A glutamate flanked by a tyrosine and a phenylalanine sits in a loop of our target, an LSM domain-containing protein. Facing it is an antibody Fv. Every structure and outcome here is a computed prediction about the interface, untested by experiment.

Target: MQLKEYWGKKVFLESKNGKIFRGKVSDYVYPEDNENGKESIIIDAVGYEFPYEFYENDIKKIEIIN

Starting antibody: VH: EVQLVQSGAEVKKPGSSVKVSCKASGGNKEDLGFSWVRQAPGQGLEWMGGIETTVGETNYAQKFQGRVTITADESTSTAYMELSSLRSEDTAVYYCARYENSLDDSSKSWGQGTLVTVSS VL: NFMLTQPHSVSESPGKTVTISCTRSSGSGRFSGFYWYQQRPGSAPTTVIYRDTLNQSGVPDRFSGSIDSSSNSASLTISGLKTEDEADYYCQSFDFYEQQSVFGGGTKLTVL

Folding the sequences together gives this model.
């Protein structure tokens, strides 16, 4: 899964722990900008006060939506 | 446009509890997100916590952990904040804020504030 | 938890430009997700900037937000100052690891 393709898109995301996030991917973080050396995305999800960060291994399912 | 109306001012004794309500009109009824912020006289804003209503998850400021309970009723679009074991330093204006990160817009609206006075 | 430091007060003349800084203490998580609020005396806060640089609907373009990651700071810039801009301004950010929100101490803007 290449997380960069979701940057700027509206998505439905299910995390591996079963949480559901519906919102806009407001940022993409390159591997070299993360301490663990892995890429991540930031999602502004409906109903959440703060944006959430997801690494590939946090994600069970992600789909682009309207 | 979302409008937030909070319950009226309260005068409380030390050791008691207060429960402040915040009713939202407008916005998406199913995706209610609320946060609570207080402001003591002459002081700045202090985050107390918030609730994400899709799964009922709450986050509380560490300072208030164990004394604050935040809940929401989706059917009435109303959030509640209850603060227990009140002390005089809890005298403040308590604000609710509703945040909405819709696919077309993002906003954070504020209630009018509720003065809670804790005195003997 | 990190702290957000703002100047206690700033002042400037009508028509001029002012910048209010918000500096995060070192060593705490990712630097992003800054909000700015305006609070006039006796009133509830209102949202001016969300997520670093985006104006809340209805906020004029003379208000702008920016981020400087190298200095660990966010800034609110108000150009073309008007007397109605006189207010307290607060920054806010979020600690992703501890799931805590933090406000700056606030800045009183005086327009002379």
């Amino acid at each position: 899964m290449q997380l960069k393709e979701y940057w700027g898109k509206k998505v439905f995301l299910e995390s591996k722990n079963g949480k559901i996030f519906r919102g806009k991917v407001s940022d993409y973080v390159y591997p070299e900008d993360n301490e663990n050396g892995k890429e991540s995305i930031i999602i502004d999800a409906v109903g959440y006060e703060f944006p959430y960060e997801f690494y590939e291994n946090d994600i069970k399912k992600i789909e682009i939506i309207n | 446009e979302v409008q937030l109306v909070q319950s009226g001012a309260e005068v409380k004794k030390p050791g008691s509890s207060v429960k402040v309500s915040c009713k939202a009109s407008g916005g998406n009824k199913e995706d209610l997100g609320f946060s609570w912020v207080r402001q003591a006289p002459g002081q700045g804003l202090e985050w107390m916590g918030g609730i994400e209503t899709t799964v009922g998850e709450t986050n509380y400021a560490q300072k208030f952990q164990g004394r604050v309970t935040i809940t929401a009723d989706e059917s009435t679009s109303t959030a509640y904040m209850e603060l227990s074991s009140l002390r005089s330093e809890d005298t403040a204006v308590y604000y609710c804020a509703r945040y909405e990160n819709s696919l077309d817009d993002s906003s954070k609206s504020w209630g009018q504030g509720t003065l809670v006075t804790v005195s003997s | 938890n990190f702290m957000l430091t703002q100047p206690h007060s700033v002042s400037e003349s009508p028509g001029k430009t002012v910048t209010i800084s918000c500096t995060r203490s070192s060593g705490s998580g990712r630097f992003s997700g800054f909000y700015w609020y305006q609070q006039r005396p006796g009133s509830a806060p209102t949202t001016v900037i969300y997520r670093d640089t985006l104006n809340q609907s209805g906020v004029p373009d003379r208000f702008s937000g920016s981020i400087d990651s190298s200095s660990n700071s966010a800034s609110l810039t108000i150009s073309g100052l008007k007397t109605e801009d006189e207010a307290d301004y607060y920054c806010q950010s979020f600690d992703f690891y501890e799931q805590q929100s933090v406000f700056g101490g606030g800045t009183k803007l005086t327009v002379l």

Numbering is sequential along each chain. Antibody residues are marked VH or VL, and unmarked residues belong to the target. At the start, that glutamate, E49, forms a salt bridge with VH K108 and a hydrogen bond with VH S35. Each candidate is made from, and compared with, the best design so far, called the baseline.

What does VH I51L, in CDR-H2, do to the complex?

Result: It is predicted to be neutral, and the baseline stands. Neither isomer keeps steady contact with the target, so moving the side chain's branch point probably matters little.

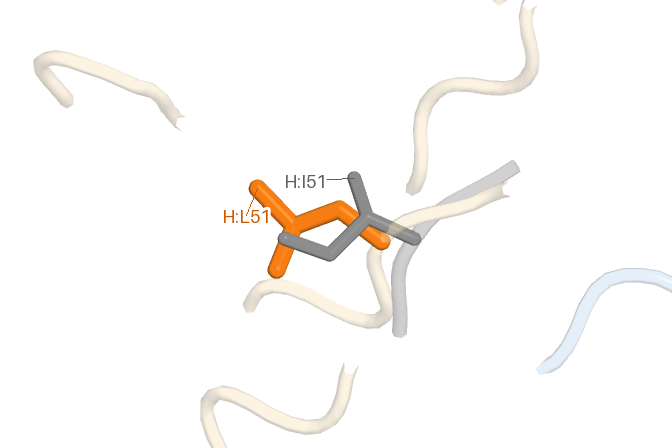
VH I51L has no target residue near enough to draw; close-ups show old side chains in gray, new ones in orange and target residues in blue. Only one of the repeated predictions is pictured each time, with dashes for its possible hydrogen bonds; the discussion ignores those that don't recur across predictions.

What about VH Y99R + VH K108N + VL F94Y, in CDR-H3 and CDR-L3?

Result: This candidate is predicted to destabilize the complex and is dropped. In the baseline, VH Y99 lies against Y48 and E49, VH K108 pairs with E49, and VL F94 meets F50. The variant cannot be placed reliably, so blaming the lost ring or lysine remains a guess.

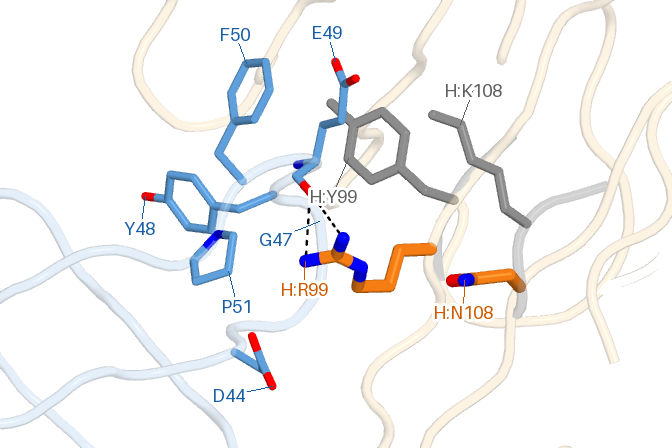
VH Y99R + VH K108N are shown with target D44, Y48, E49 and F50.

How does a larger side chain fare in CDR-L3, with VL S101L?

Result: It scores level with the baseline and is not kept. Serine only grazes F50, whereas leucine rests on E49 and F50, and VH W47 and VL F94 gain packing too. More contact need not improve a prediction.

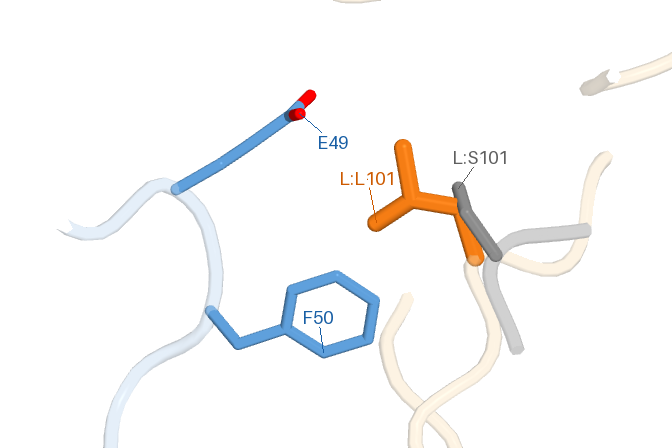
VL S101L is shown beside target E49 and F50.

What follows from VH E30R + VH Y99H + VH S102T, in CDR-H1 and CDR-H3?

Result: The set is predicted to be harmless, leaving the baseline unchanged. Histidine gives up the tyrosine's packing on Y48 but stays against E49 and hydrogen-bonds to its backbone. VH E52 also bonds there, bringing like charges close, so gains and costs may cancel. The other two positions hardly engage the target.

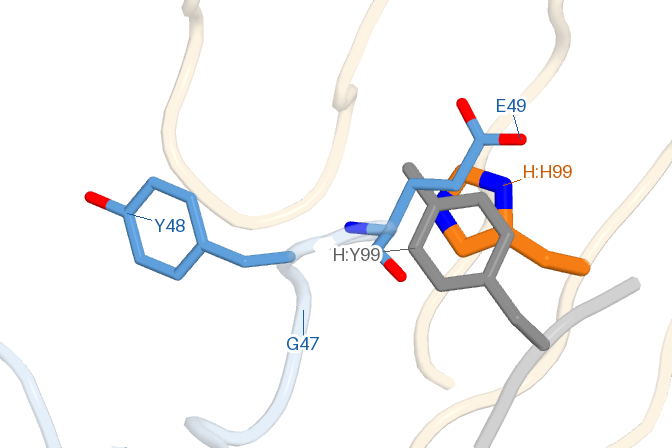
VH Y99H is shown with target G47, Y48 and E49.

Suppose we shorten a side chain in each heavy-chain CDR, with VH D31G + VH E57D + VH S102G?

Result: The predicted effect is positive, and this becomes the baseline. VH D57 keeps the salt bridge to K19 while adding packing and a hydrogen bond with Y48. VH G31 cannot pair with R22 as the aspartate does, but VH E30 takes over, and VH position 102 still only brushes V46. VH N101 also gains a backbone hydrogen bond with G47. No single substitution can claim the credit.

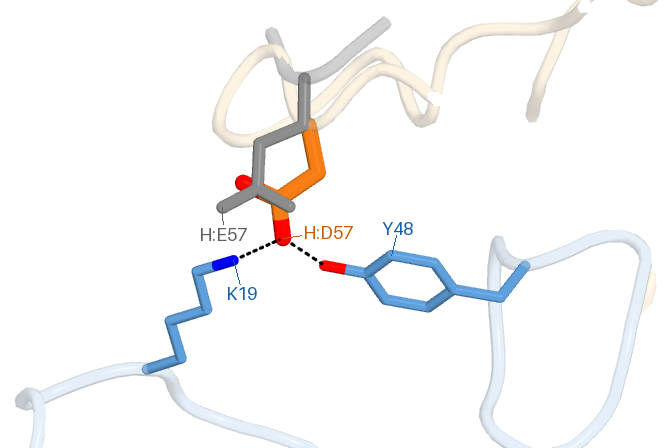
VH E57D is shown with target K19 and Y48.

Does a ring in CDR-H1, VH G31Y, change anything?

Result: The substitution is predicted to be neutral, so glycine stays. Where glycine skims V46 and G47, tyrosine leans on V46 and R22 and hydrogen-bonds to the arginine. The salt bridge from VH E30 to R22 disappears, which suggests an even trade.

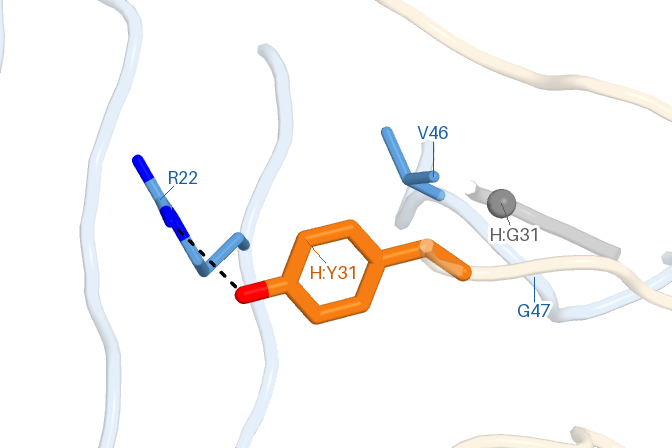
VH G31Y is shown near target R22, V46 and G47.

Where does VH G31Q + VH Y99F + VL R51S land?

Result: It scores alongside the baseline and is set aside. Glutamine adds packing on V46, though VH E30 again loses R22. Phenylalanine stays against Y48 and E49 without the tyrosine's hydrogen bonds. In CDR-L2, serine abandons the arginine's salt bridge to D44. Opposing effects could be hidden in this total.

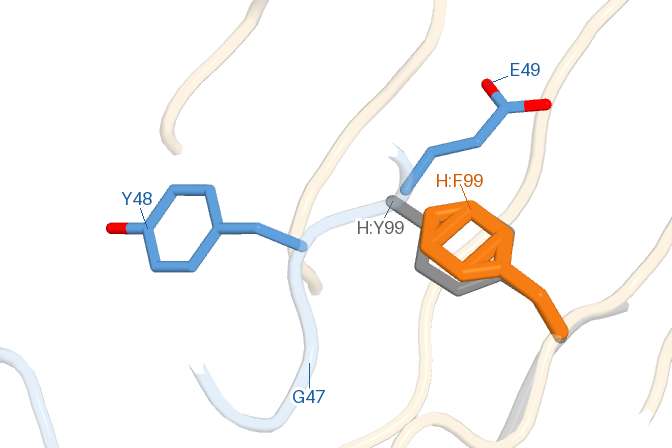
VH Y99F, one substitution of this set, is shown with target G47, Y48 and E49.

And VH Y99F alone?

Result: It is predicted to stabilize the complex and joins the baseline. The ring still covers Y48 and E49, while hydrogen bonds to the G47 and E49 backbone vanish. These contacts do not explain the gain, though burying a hydroxyl may cost more than its bonds repay. By inference, the other two substitutions in the previous candidate together offset this benefit.

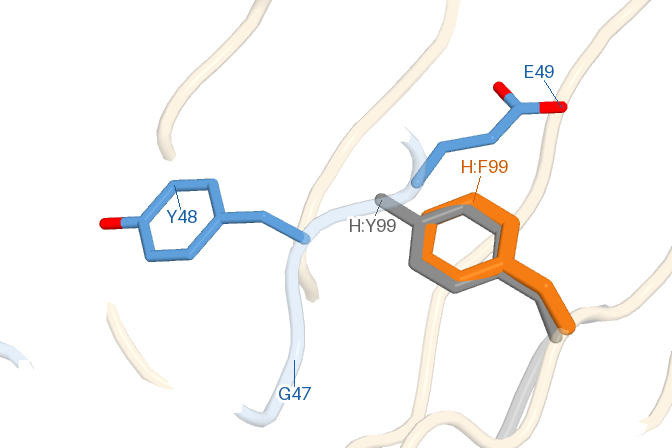
VH Y99F is shown with target G47, Y48 and E49.

What happens with VH N101A, further along CDR-H3?

Result: Alanine is predicted to be deleterious, and asparagine stays. VH N101 hydrogen-bonds to the backbone of Y48 and, through its own backbone, to that of G47. Alanine loses both and merely grazes A45 and V46. The amide probably helps hold the two loops in register.

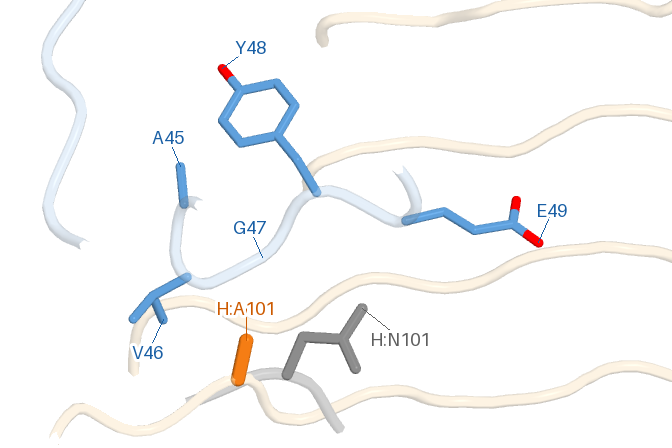
VH N101A is shown along target A45 through E49.

How do CDR-H1 and CDR-L3 respond to VH L32Y + VL F96I?

Result: The pair scores above the baseline and replaces it. Isoleucine retains the phenylalanine's contacts with I42 and P51 and adds Y52 and E53, perhaps because a branched chain fits this surface more closely. VH position 32 only brushes G47 either way, and VH S35 loses its bond to E49. The contacts point toward the VL substitution, but it is not tested alone.

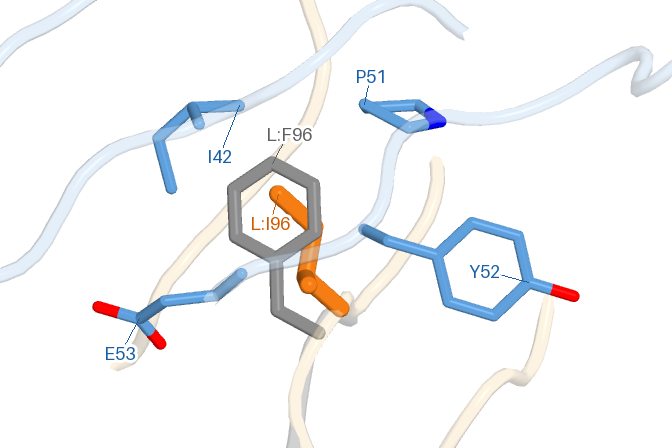
VL F96I is shown with target I42, P51, Y52 and E53.

What if VH N101D + VL Y50A changes both CDR-H3 and the framework?

Result: The predicted effect is negative, so neither is kept. Aspartate loses the asparagine's hydrogen bonds to the backbone of A45, G47 and Y48, plausibly because it lacks the amide donor and brings charge to an acidic region. VL Y50 has only a glancing contact with E49, which alanine loses, but it may contribute too: VL Y35 and VL Q92 both come away from F50.

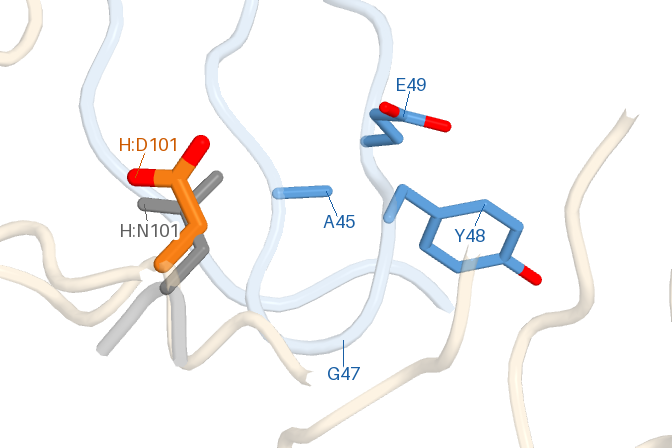
VH N101D is shown with target A45, G47, Y48 and E49.

What do you expect from VH D57K + VH N101S + VL R30E, which includes two charge reversals?

Result: This candidate scores far below the baseline and is rejected. It removes the aspartate paired with K19, the backbone-binding asparagine, and the CDR-L1 arginine paired with E53. Repulsion from K19 and E53 is plausible, but no dependable model of the complex emerges to support that reading.

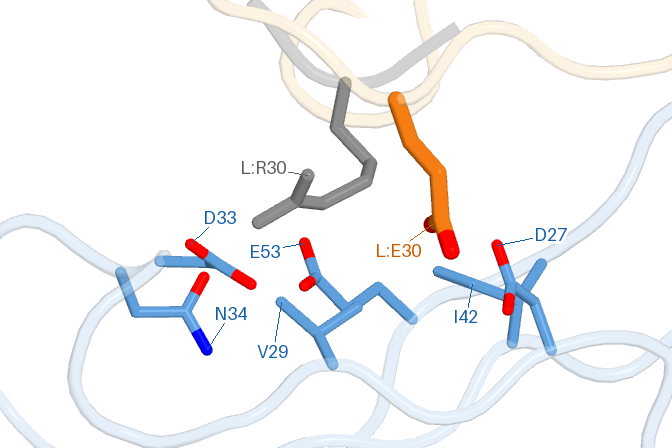
VL R30E, overlaid on the earlier design's pose, is shown with target V29, N34, I42 and E53.

How does VH G33Y, in CDR-H1, compare?

Result: It is predicted to be harmless, but is not adopted. Glycine scarcely reaches G47, while tyrosine settles against Y48 and E49. Meanwhile VH N101 rearranges its bonding to G47 and loses its bond to Y48, possibly cancelling the added packing.

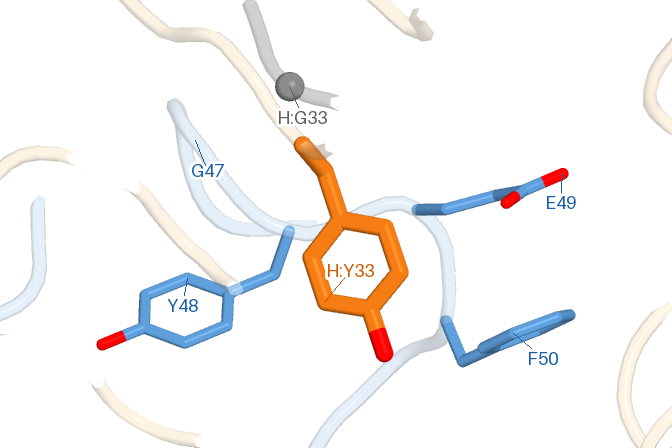
VH G33Y is shown with target G47 through F50.

What comes of VH G31N + VH D105E + VL S101G?

Result: The combination is predicted to be harmful, and the baseline holds. Asparagine gains contact with V46, and VH position 105 in CDR-H3 stays off the target. VL S101, which in this baseline rests on F50, loses that contact as glycine, and VH W47 and VL Y35 also leave F50, although VH N59 arrives. Thinner packing there may matter, as may a broken salt bridge between VL R51 and D44.

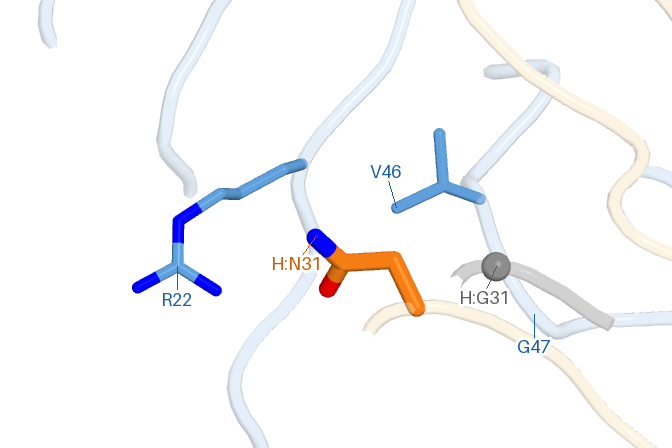
VH G31N is shown near target R22, V46 and G47.

What about a light-chain pair, VL R30V + VL Q99F?

Result: It scores below the baseline and is discarded. Valine keeps contact with I42 but gives up the arginine's hold on V29, N34 and E53. In CDR-L3, phenylalanine meets F50 and Y52, where glutamine only skims P51 and Y52. Yet VL Y35 and VL Q92 lose F50, so the new ring may displace useful neighbors.

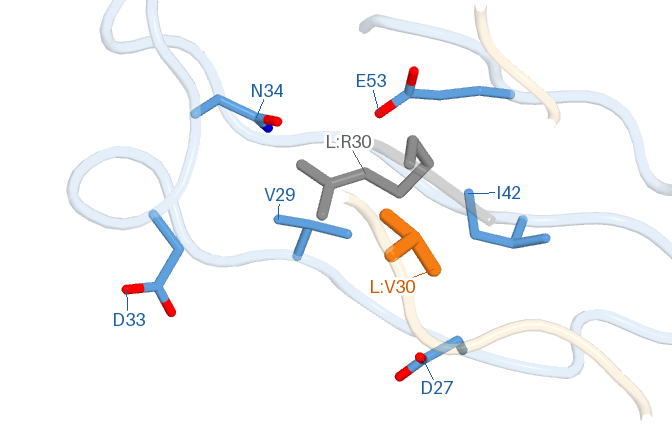
VL R30V is shown with target V29, N34, I42 and E53.

Suppose one ring goes and another arrives, with VH F99L + VL R51Y?

Result: This pair is predicted to destabilize the complex and is left behind. Leucine hardly reaches Y48 and E49, tyrosine fails to replace the arginine's salt bridge to D44, and VH N101 loses its bonds to G47 and Y48. Either substitution could be responsible.

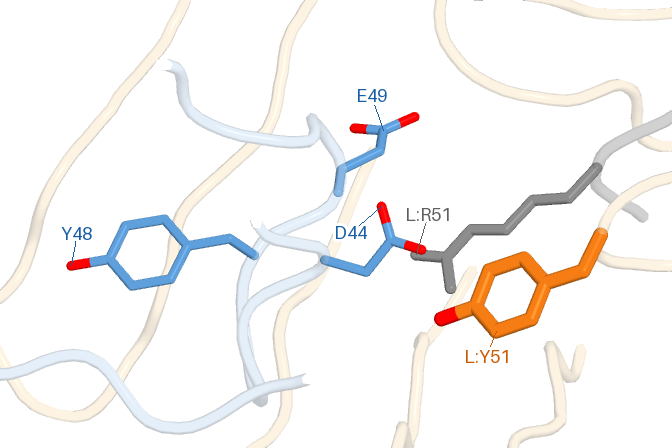
VL R51Y is shown with target D44, Y48 and E49.

How do smaller side chains fare in VH E52A + VL R30V + VL I96S?

Result: Together they are predicted to be beneficial, and all are carried forward. In CDR-H2, alanine loses G47 but keeps Y48, and removing a negative charge near E49 may explain why VH S35 regains its bond there. Valine touches V29 and I42 without the arginine's salt bridge. Serine sheds much of the isoleucine's packing, but keeps Y52 and hydrogen-bonds to the E53 backbone. Since VL R30V also appears in a lower-scoring candidate, its own effect is unresolved.

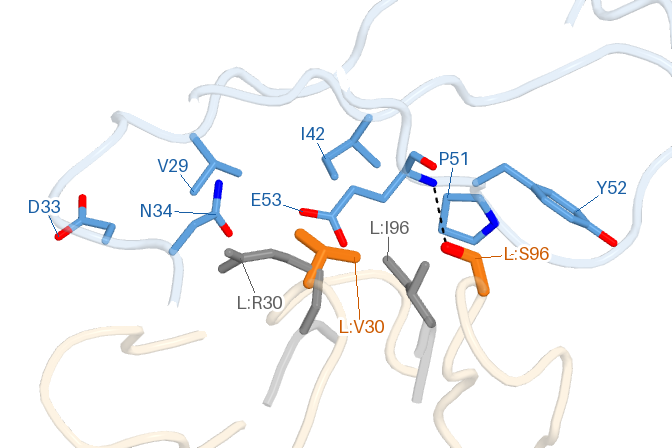
VL R30V + VL I96S are shown with target V29, I42, Y52 and E53.

This candidate is the best overall. It scores far above the starting antibody, with moderate confidence in its predicted interface, and carries VH D31G + VH L32Y + VH E52A + VH E57D + VH Y99F + VH S102G + VL R30V + VL F96S.

Final antibody: VH: EVQLVQSGAEVKKPGSSVKVSCKASGGNKEGYGFSWVRQAPGQGLEWMGGIATTVGDTNYAQKFQGRVTITADESTSTAYMELSSLRSEDTAVYYCARFENGLDDSSKSWGQGTLVTVSS VL: NFMLTQPHSVSESPGKTVTISCTRSSGSGVFSGFYWYQQRPGSAPTTVIYRDTLNQSGVPDRFSGSIDSSSNSASLTISGLKTEDEADYYCQSFDSYEQQSVFGGGTKLTVL

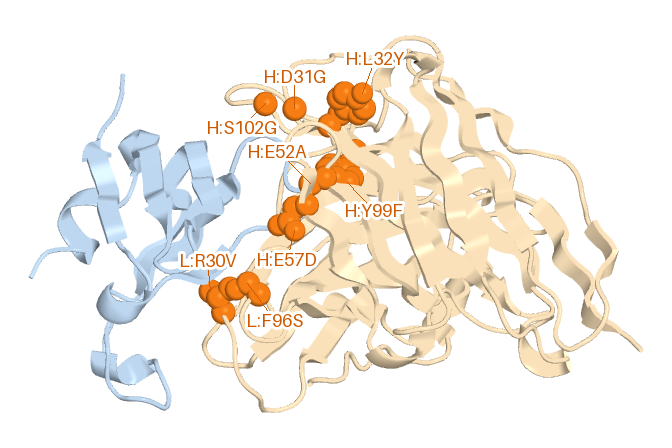
The final complex shows the target in pale blue and the antibody in pale orange, with side chains that differ from the start as orange spheres.

So what does this target want? The predictions favor a binder built around the loop from V46 to P51. The clearest evidence, from single substitutions, supports phenylalanine at VH 99 against Y48 and E49, and asparagine at VH 101 to bond with the target's backbone.

Less directly, they favor complementary charges: VH K108 for E49, VL R51 for D44, and VH D57 for K19. They also favor keeping F50 surrounded by VL Y35, VL Q92, VL F94 and VL S101, and, as a group, small uncharged residues at VH 52, VL 30 and VL 96.

Extra bulk at VH 31, VH 33 or VL 101 adds contact without predicted benefit. The changes to avoid, on this computed evidence, are those that remove the VH 101 amide or the VH 99 ring, strip packing from F50, or reverse several paired charges at once.